Interviewer: The target is a resuscitation-promoting factor core lysozyme-like domain-containing protein from Alphaproteobacteria.

Target sequence: MTAHRPATLLFLLVAALGLAACEKPKPQAAAVGTGPTEQEMEFNDRKESLLQQLATCESGSWGPQPQPIYGGRGAYHGRFQFTLRTFMTYTRMRDGTVITSKEAAEYTQDYYKAASLTWYMIYELNEPWHWPLCSRKLGIPNQLKMIRAISG

Starting minibinder: MDLSKLSRPEARREMAALQRRMRLFLEAQERFDVGYAAREANPGLAGERQRRIDRRVPRRFDRRRHRFVRDYRILERRIA

Structure prediction before any mutation:
Amino acid sequence: MTAHRPATLLFLLVAALGLAACEKPKPQAAAVGTGPTEQEMEFNDRKESLLQQLATCESGSWGPQPQPIYGGRGAYHGRFQFTLRTFMTYTRMRDGTVITSKEAAEYTQDYYKAASLTWYMIYELNEPWHWPLCSRKLGIPNQLKMIRAISG
Amino acid sequence: MDLSKLSRPEARREMAALQRRMRLFLEAQERFDVGYAAREANPGLAGERQRRIDRRVPRRFDRRRHRFVRDYRILERRIA
């Protein structure tokens, strides 16, 4: 999901030849038969960056954590400050997987598992209200409107 | 109501209503969870009435969560 591909040089060459094509990108550009467009990669990078900012706002940092993180007298877990019950509920909603509270306690402290569920909740469900203070500080509802309007 | 029989527009409306009710439920559950964590850290905060509540309310929350997830999955399928 990260845009680590070294496609910048090829894109510049394609941009240089764009005058010969005389065509602006359109919805049918998806029929070009290549991987994700540069615009799609940019939008995914924006979404990932926003999740990193959310984790930083909630817990002070993003990325893998060497030790457990707690808040709210122990009720909130990990970089994204999930309650275990919310994590279990949304895991089941996403893919039908039923996990225990013990598993949720482990998974909420795993940055990539927690970020994956946060991605689902924010971008697929449009539910940033699970993080009310940080969503407001970061303007997530407005950013979601912009992302949806552009990516259509 | 039989959610599996709804039209797509009806299912979208019921999904929005379900999500609103689910939000209120999850906010109440979160308030309970914060209090529960505090009482676990300091057992002297809970009298016998509260200990009874702490046994019964989580079971009621579990049953309600199960129904929300079930209905969500039915409606998601109708909307897809």
């Amino acid at each position: 999901m990260t845009a680590h591909r070294p496609a910048t040089l090829l894109f510049l060459l394609v941009a240089a030849l764009g005058l010969a094509a005389c065509e602006k990108p359109k919805p049918q550009a998806a029929a070009v038969g290549t991987g994700p467009t540069e615009q799609e990669m940019e939008f995914n990078d924006r979404k990932e960056s926003l999740l990193q900012q959310l984790a930083t706002c909630e817990s002070g940092s993003w990325g893998p954590q060497p030790q457990p993180i707690y808040g709210g007298r122990g009720a909130y877990h990990g970089r994204f400050q999930f309650t275990l019950r919310t994590f279990m509920t949304y895991t089941r909603m996403r893919d039908g997987t039923v996990i225990t509270s013990k598993e949720a306690a482990e998974y909420t402290q795993d940055y990539y598992k927690a970020a994956s569920l946060t991605w689902y909740m924010i971008y697929e469900l449009n539910e940033p209200w699970h993080w009310p203070l940080c969503s407001r500080k970061l303007g997530i509802p407005n950013q979601l409107k912009m992302i949806r309007a552009i990516s259509g | 109501m039989d959610l599996s029989k709804l039209s797509r527009p009806e299912a979208r409306r019921e999904m929005a209503a379900l999500q609103r009710r689910m939000r209120l439920f999850l906010e109440a559950q979160e308030r309970f969870d914060v209090g529960y964590a505090a009482r676990e850290a300091n057992p002297g905060l809970a009298g016998e009435r509260q200990r009874r509540i702490d046994r019964r309310v989580p079971r009621r929350f579990d049953r309600r969560r199960h129904r929300f997830v079930r209905d969500y999955r039915i409606l998601e399928r109708r909307i897809a």

Every structure and effect on binding here comes from computation rather than measurement. How does a mutant with L26Y and R65G fare?

Designer: The pair is predicted to be neutral, so the start remains the running best. In the binder's first helix, Leu26 rests against target Tyr90 and Trp129. Tyrosine keeps Trp129 but trades Tyr90 for His130 and a hydrogen bond to Thr86. In the second helix, Arg65 hydrogen-bonds to target Thr89 but puts its positive charge beside target Arg85. Glycine removes both interactions, and binder Asp33 also stops packing against Arg85. Gains and losses may cancel.

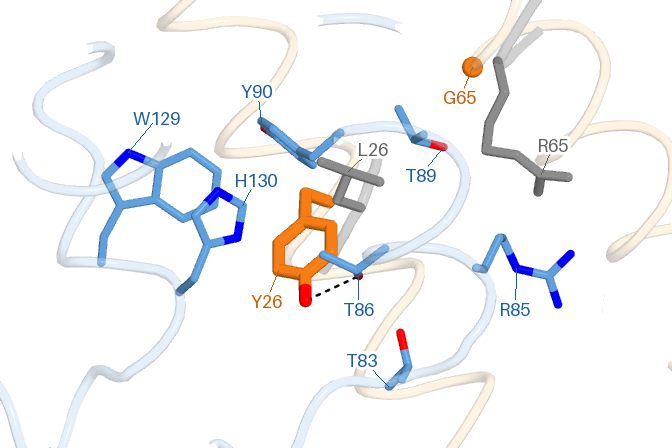
L26Y and R65G near target Arg85, Thr86, Thr89, Tyr90 and Trp129, with old side chains gray, new ones orange and target residues blue. Dashes in these pictures mark polar contacts in a single prediction; the discussion ignores those that don't recur across predictions.

Interviewer: What about H66E, in the second helix?

Designer: It is predicted to strengthen binding, and this mutant becomes the running best. Binder His66 hydrogen-bonds to target Arg92, whereas glutamate only grazes it, so direct contacts don't explain the gain. A negative charge near that arginine may help even without a steady salt bridge.

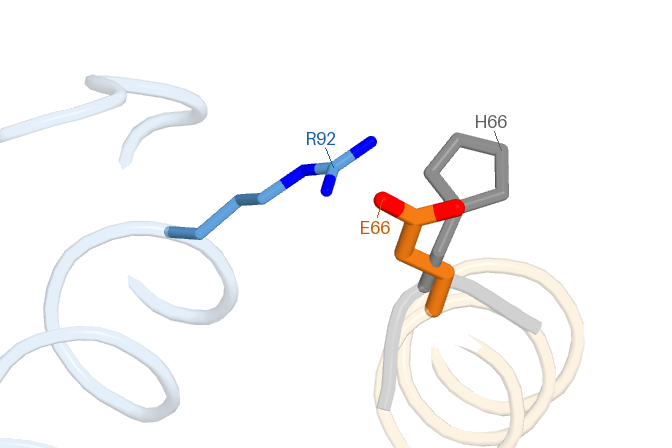
H66E beside target Arg92.

Interviewer: With Glu66 carried forward, what does Y72H do?

Designer: Predicted affinity is lower. Tyr72, on the binder's second helix, lies against target Met93 and Leu125. The smaller, more polar histidine reaches only Met93, and binder Arg73 loses its hydrogen bond to that residue's backbone. This hydrophobic patch seems to prefer the larger ring.

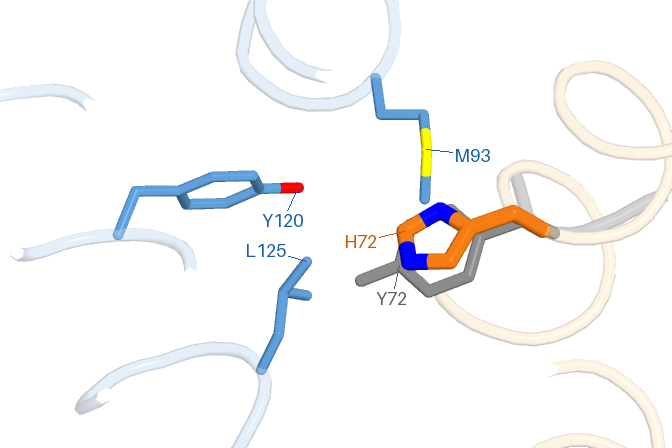
Y72H with target Met93, Tyr120 and Leu125.

Interviewer: And F61I, on the same helix?

Designer: That mutant is expected to be a far weaker binder. Binder Phe61 has no lasting contact with the target, yet with isoleucine the binder cannot be placed reliably. The contacts offer no explanation.

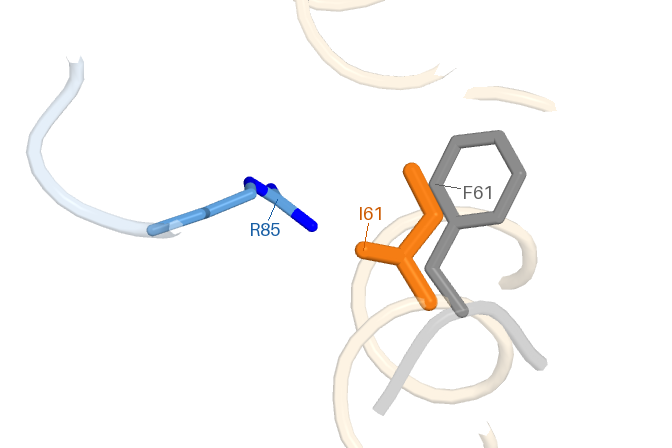
F61I near target Arg85, with the mutant laid onto the running best's pose.

Interviewer: Suppose E30D and P58S come together.

Designer: They are predicted to be strongly deleterious, leaving no dependable binding pose. Glu30, in the binder's first helix, hydrogen-bonds to target Tyr76 and leans on Thr83, and the shorter aspartate might not reach. Binder Pro58 only brushes target Arg85, though serine could alter the second helix's local shape. Either change could be responsible.

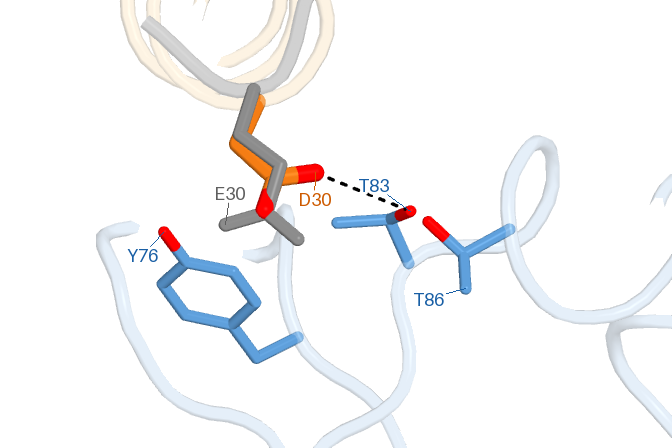
E30D with target Tyr76, Thr83 and Thr86.

Interviewer: How does R23E compare with the running best?

Designer: It underperforms badly in silico. Arg23, in the binder's first helix, lies against target Trp129, and with glutamate no convincing complex emerges. Arginine can offer an aromatic ring both a long side chain and a cation–π attraction, which a shorter, negative residue would probably forfeit.

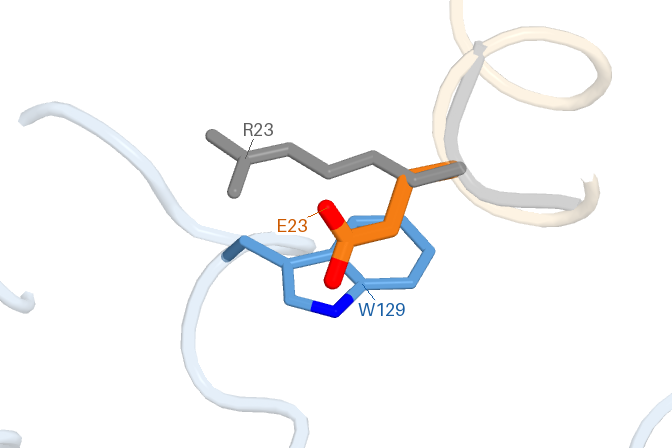
R23E beside target Trp129, with the mutant superimposed on the running best's pose.

Interviewer: What happens a helical turn earlier, with Q19Y?

Designer: The change is predicted to weaken binding. Binder Gln19 lightly touches target Leu125 and Glu127. Tyrosine instead meets target Trp129, Pro132 and Arg136, and the binder sits in a different pose. The new packing apparently fails to make up for the rearrangement.

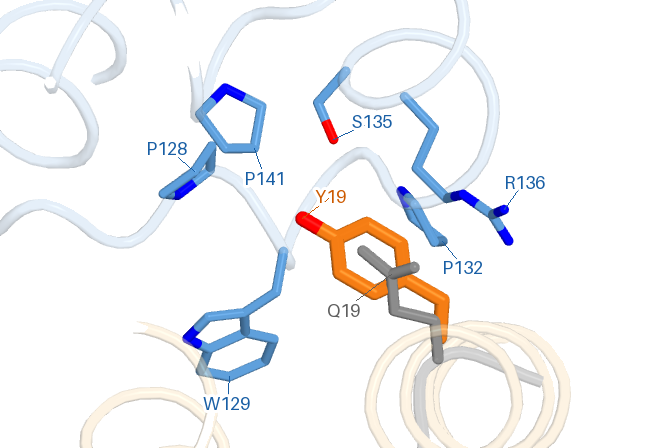
Q19Y near target Trp129, Pro132 and Arg136, with the old binder laid onto the new pose.

Interviewer: Back at binder position 66, what does E66R give?

Designer: Much lower predicted affinity. Glutamate's faint contact with target Arg92 gives way to an uncertain placement of the whole binder. Glutamate ranks above histidine here and arginine does poorly, which fits attraction to Arg92 turning into repulsion.

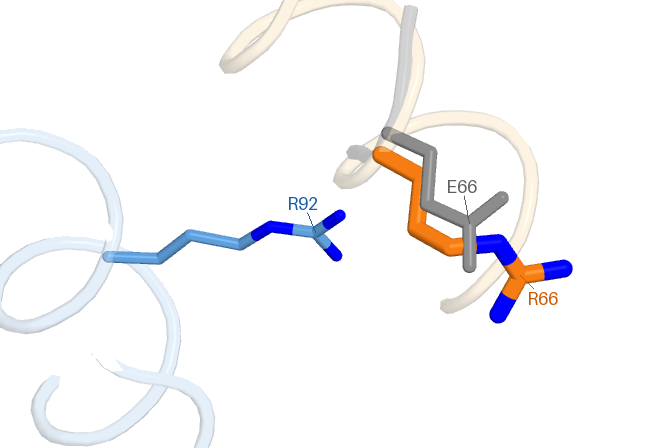
E66R beside target Arg92.

Interviewer: And D33E, in the first helix?

Designer: It is predicted to weaken binding greatly. Binder Asp33 forms a salt bridge with target Arg85, while the glutamate mutant finds no settled pose. The charge is identical, so the extra methylene presumably misplaces the carboxylate. Even a conservative change can matter when the geometry is tight.

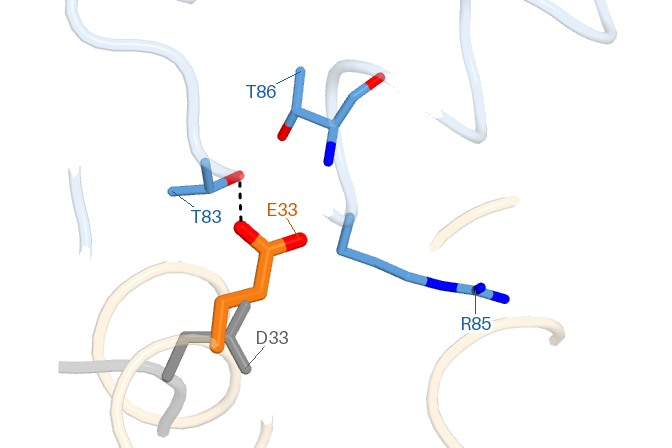
D33E with target Thr83, Arg85 and Thr86.

Interviewer: What does P58W do?

Designer: This mutant underperforms the running best in silico. Tryptophan packs against target Arg85, which binder Pro58 hardly reaches, so the contacts alone don't account for the loss. Proline may matter for the shape of the second helix, or the bulky ring may be awkward to accommodate.

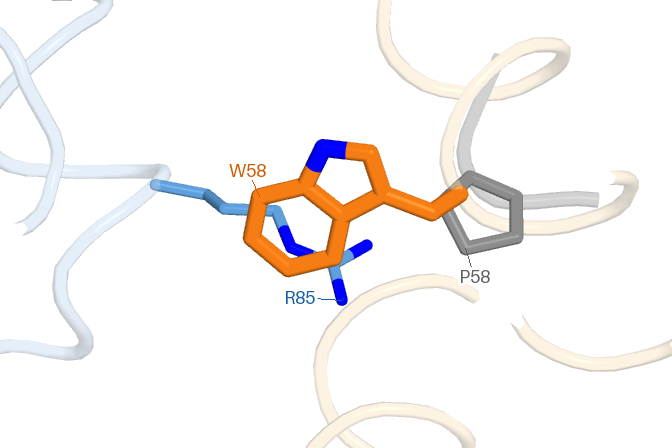
P58W beside target Arg85.

Interviewer: How about A37R?

Designer: A much weaker binder is expected. Ala37, on the binder's first helix, fits against Ala75 in a target loop, and with arginine the complex is no longer well defined. There may be too little room, and the nearby target Arg73 could repel the added charge.

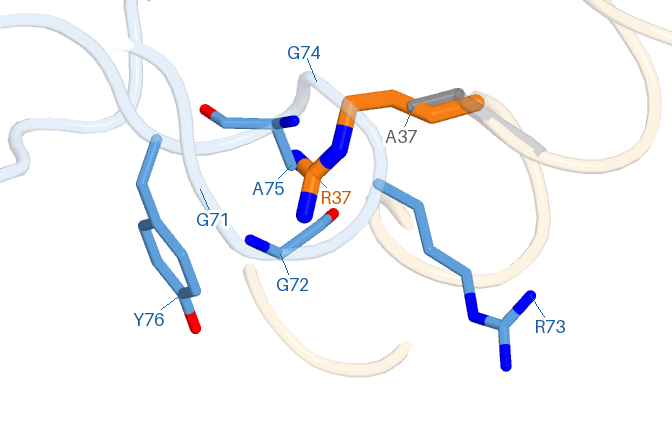
A37R by target Gly71 through Tyr76, with the mutant laid onto the running best's pose.

Interviewer: What if R23S is paired with D62W?

Designer: Predicted affinity falls sharply, and no trustworthy pose remains. Serine is probably too short to replace binder Arg23 against target Trp129. On the second helix, tryptophan replaces Asp62, which skims target Arg85, exchanging a complementary charge for bulk. This mutant cannot separate the two effects.

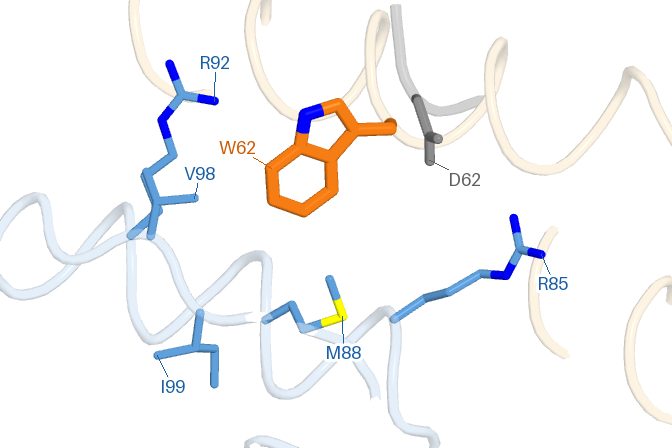
D62W near target Arg85, Met88 and Arg92, with the mutant overlaid on the running best's pose.

Interviewer: How does V69M fare?

Designer: It is expected to be a far weaker binder than the running best. Val69, on the binder's second helix, nestles against target Arg92 and Met93, but with methionine the binder's position becomes uncertain. Both side chains are hydrophobic, so shape is the likelier cause: the longer methionine may not fit where the compact valine does.

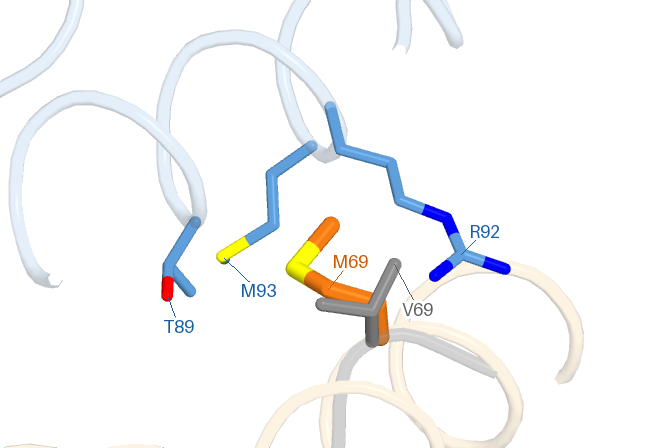
V69M near target Thr89, Arg92 and Met93, with the mutant superimposed on the running best's pose.

Interviewer: And L26Y together with A38E?

Designer: The combination is predicted to be highly deleterious. In the first helix, binder Leu26 contacts target Tyr90 and Trp129, and binder Ala38 touches target Arg73, but the mutant has no reliable placement. Glutamate might seem a natural partner for that arginine, yet both changes add bulk and polarity at existing contacts. Neither appears alone, so the cause stays open.

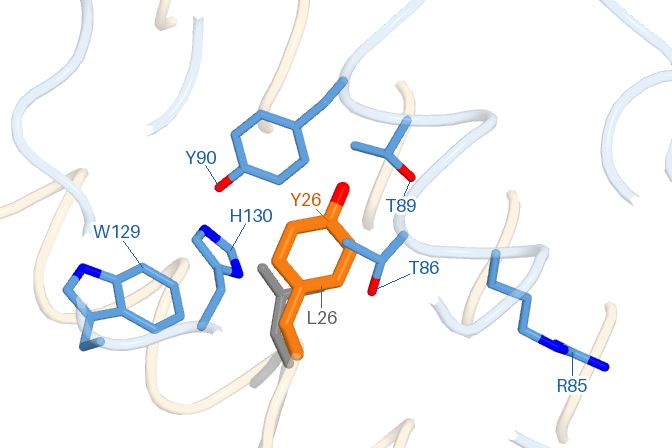
L26Y near target Thr86, Tyr90, Trp129 and His130, with the mutant laid onto the running best's pose.

Interviewer: Where does V34K rank?

Designer: It underperforms by a wide margin in silico. Val34, in the binder's first helix, sits against Tyr76 in the target loop, whereas lysine leaves the binding mode unresolved. A compact hydrophobic side chain probably fits that ring better than a long, charged one.

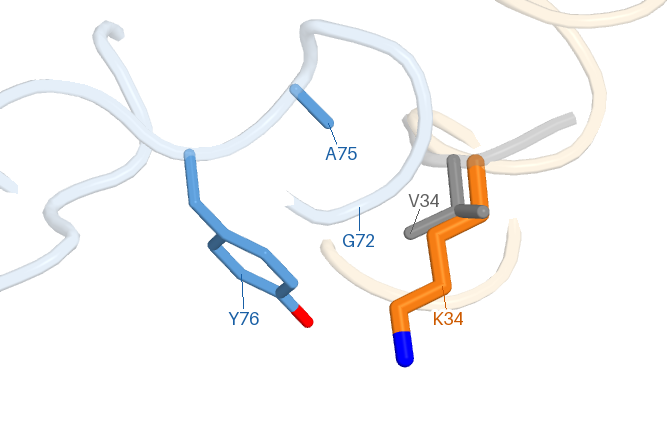
V34K near target Gly72, Ala75 and Tyr76, with the mutant overlaid on the running best's pose.

Interviewer: What about F61I combined with R65L?

Designer: Together they are predicted to strengthen binding greatly, giving a new running best. Binder Ile61 now packs against target Arg85, where phenylalanine had no steady contact. Binder Leu65 gives up arginine's packing and hydrogen bond with target Thr89, but still touches Arg85, now without a like charge. Both hydrophobic side chains plausibly suit the aliphatic part of that arginine. Since F61I alone does so poorly, adding R65L makes the difference, but whether leucine would suffice by itself is unknown. R65G also removes the charge, with no net gain alongside L26Y, so retaining packing may matter too.

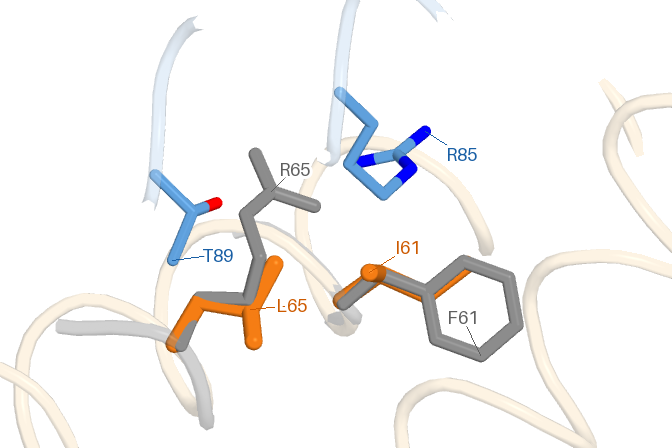
F61I and R65L with target Arg85 and Thr89.

Interviewer: Which design is best overall?

Designer: The one carrying F61I, R65L and H66E. Its predicted affinity is far higher than the start's, and its interface is modelled with confidence.

Final sequence: MDLSKLSRPEARREMAALQRRMRLFLEAQERFDVGYAAREANPGLAGERQRRIDRRVPRRIDRRLERFVRDYRILERRIA

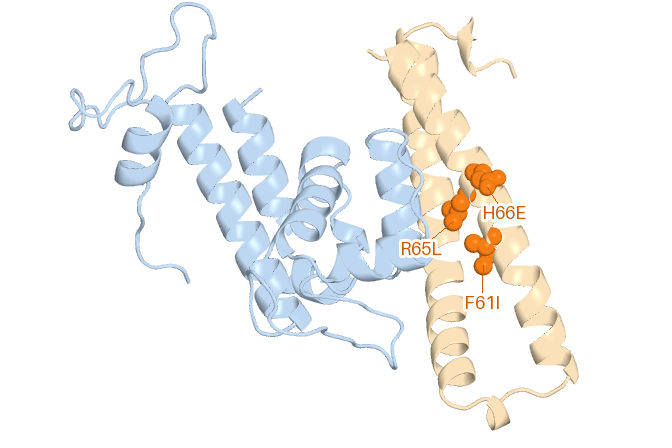
The final complex, with the target pale blue, the binder pale orange and side chains that differ from the start as orange spheres.

Interviewer: So what does this target want from a binder?

Designer: Around target Arg85 and Arg92, the predictions favor acidic and hydrophobic partners. In the final design, binder Asp33 and Asp62 form salt bridges with Arg85, Ile61 and Leu65 pack against it as a pair, and Glu66 supplies negative charge that may complement Arg92.

They also favor covering the target's Tyr90, Met93, Leu125 and Trp129 with the binder's nonpolar Met22, Leu26 and Val69, aromatic Tyr72 and long Arg23. At the target loop from Arg73 to Tyr76, they prefer binder Glu30 for its hydrogen bond and compact side chains at 34, 37 and probably 38.

They disfavor positive charge at binder position 66 and probably 65, an acid at 23, a longer acid at 33, a smaller polar ring at 72, and isoleucine at 61 while Arg65 remains. Larger side chains tried at 19, 34, 37, 58 and 69 all lower predicted affinity, even where they add contacts.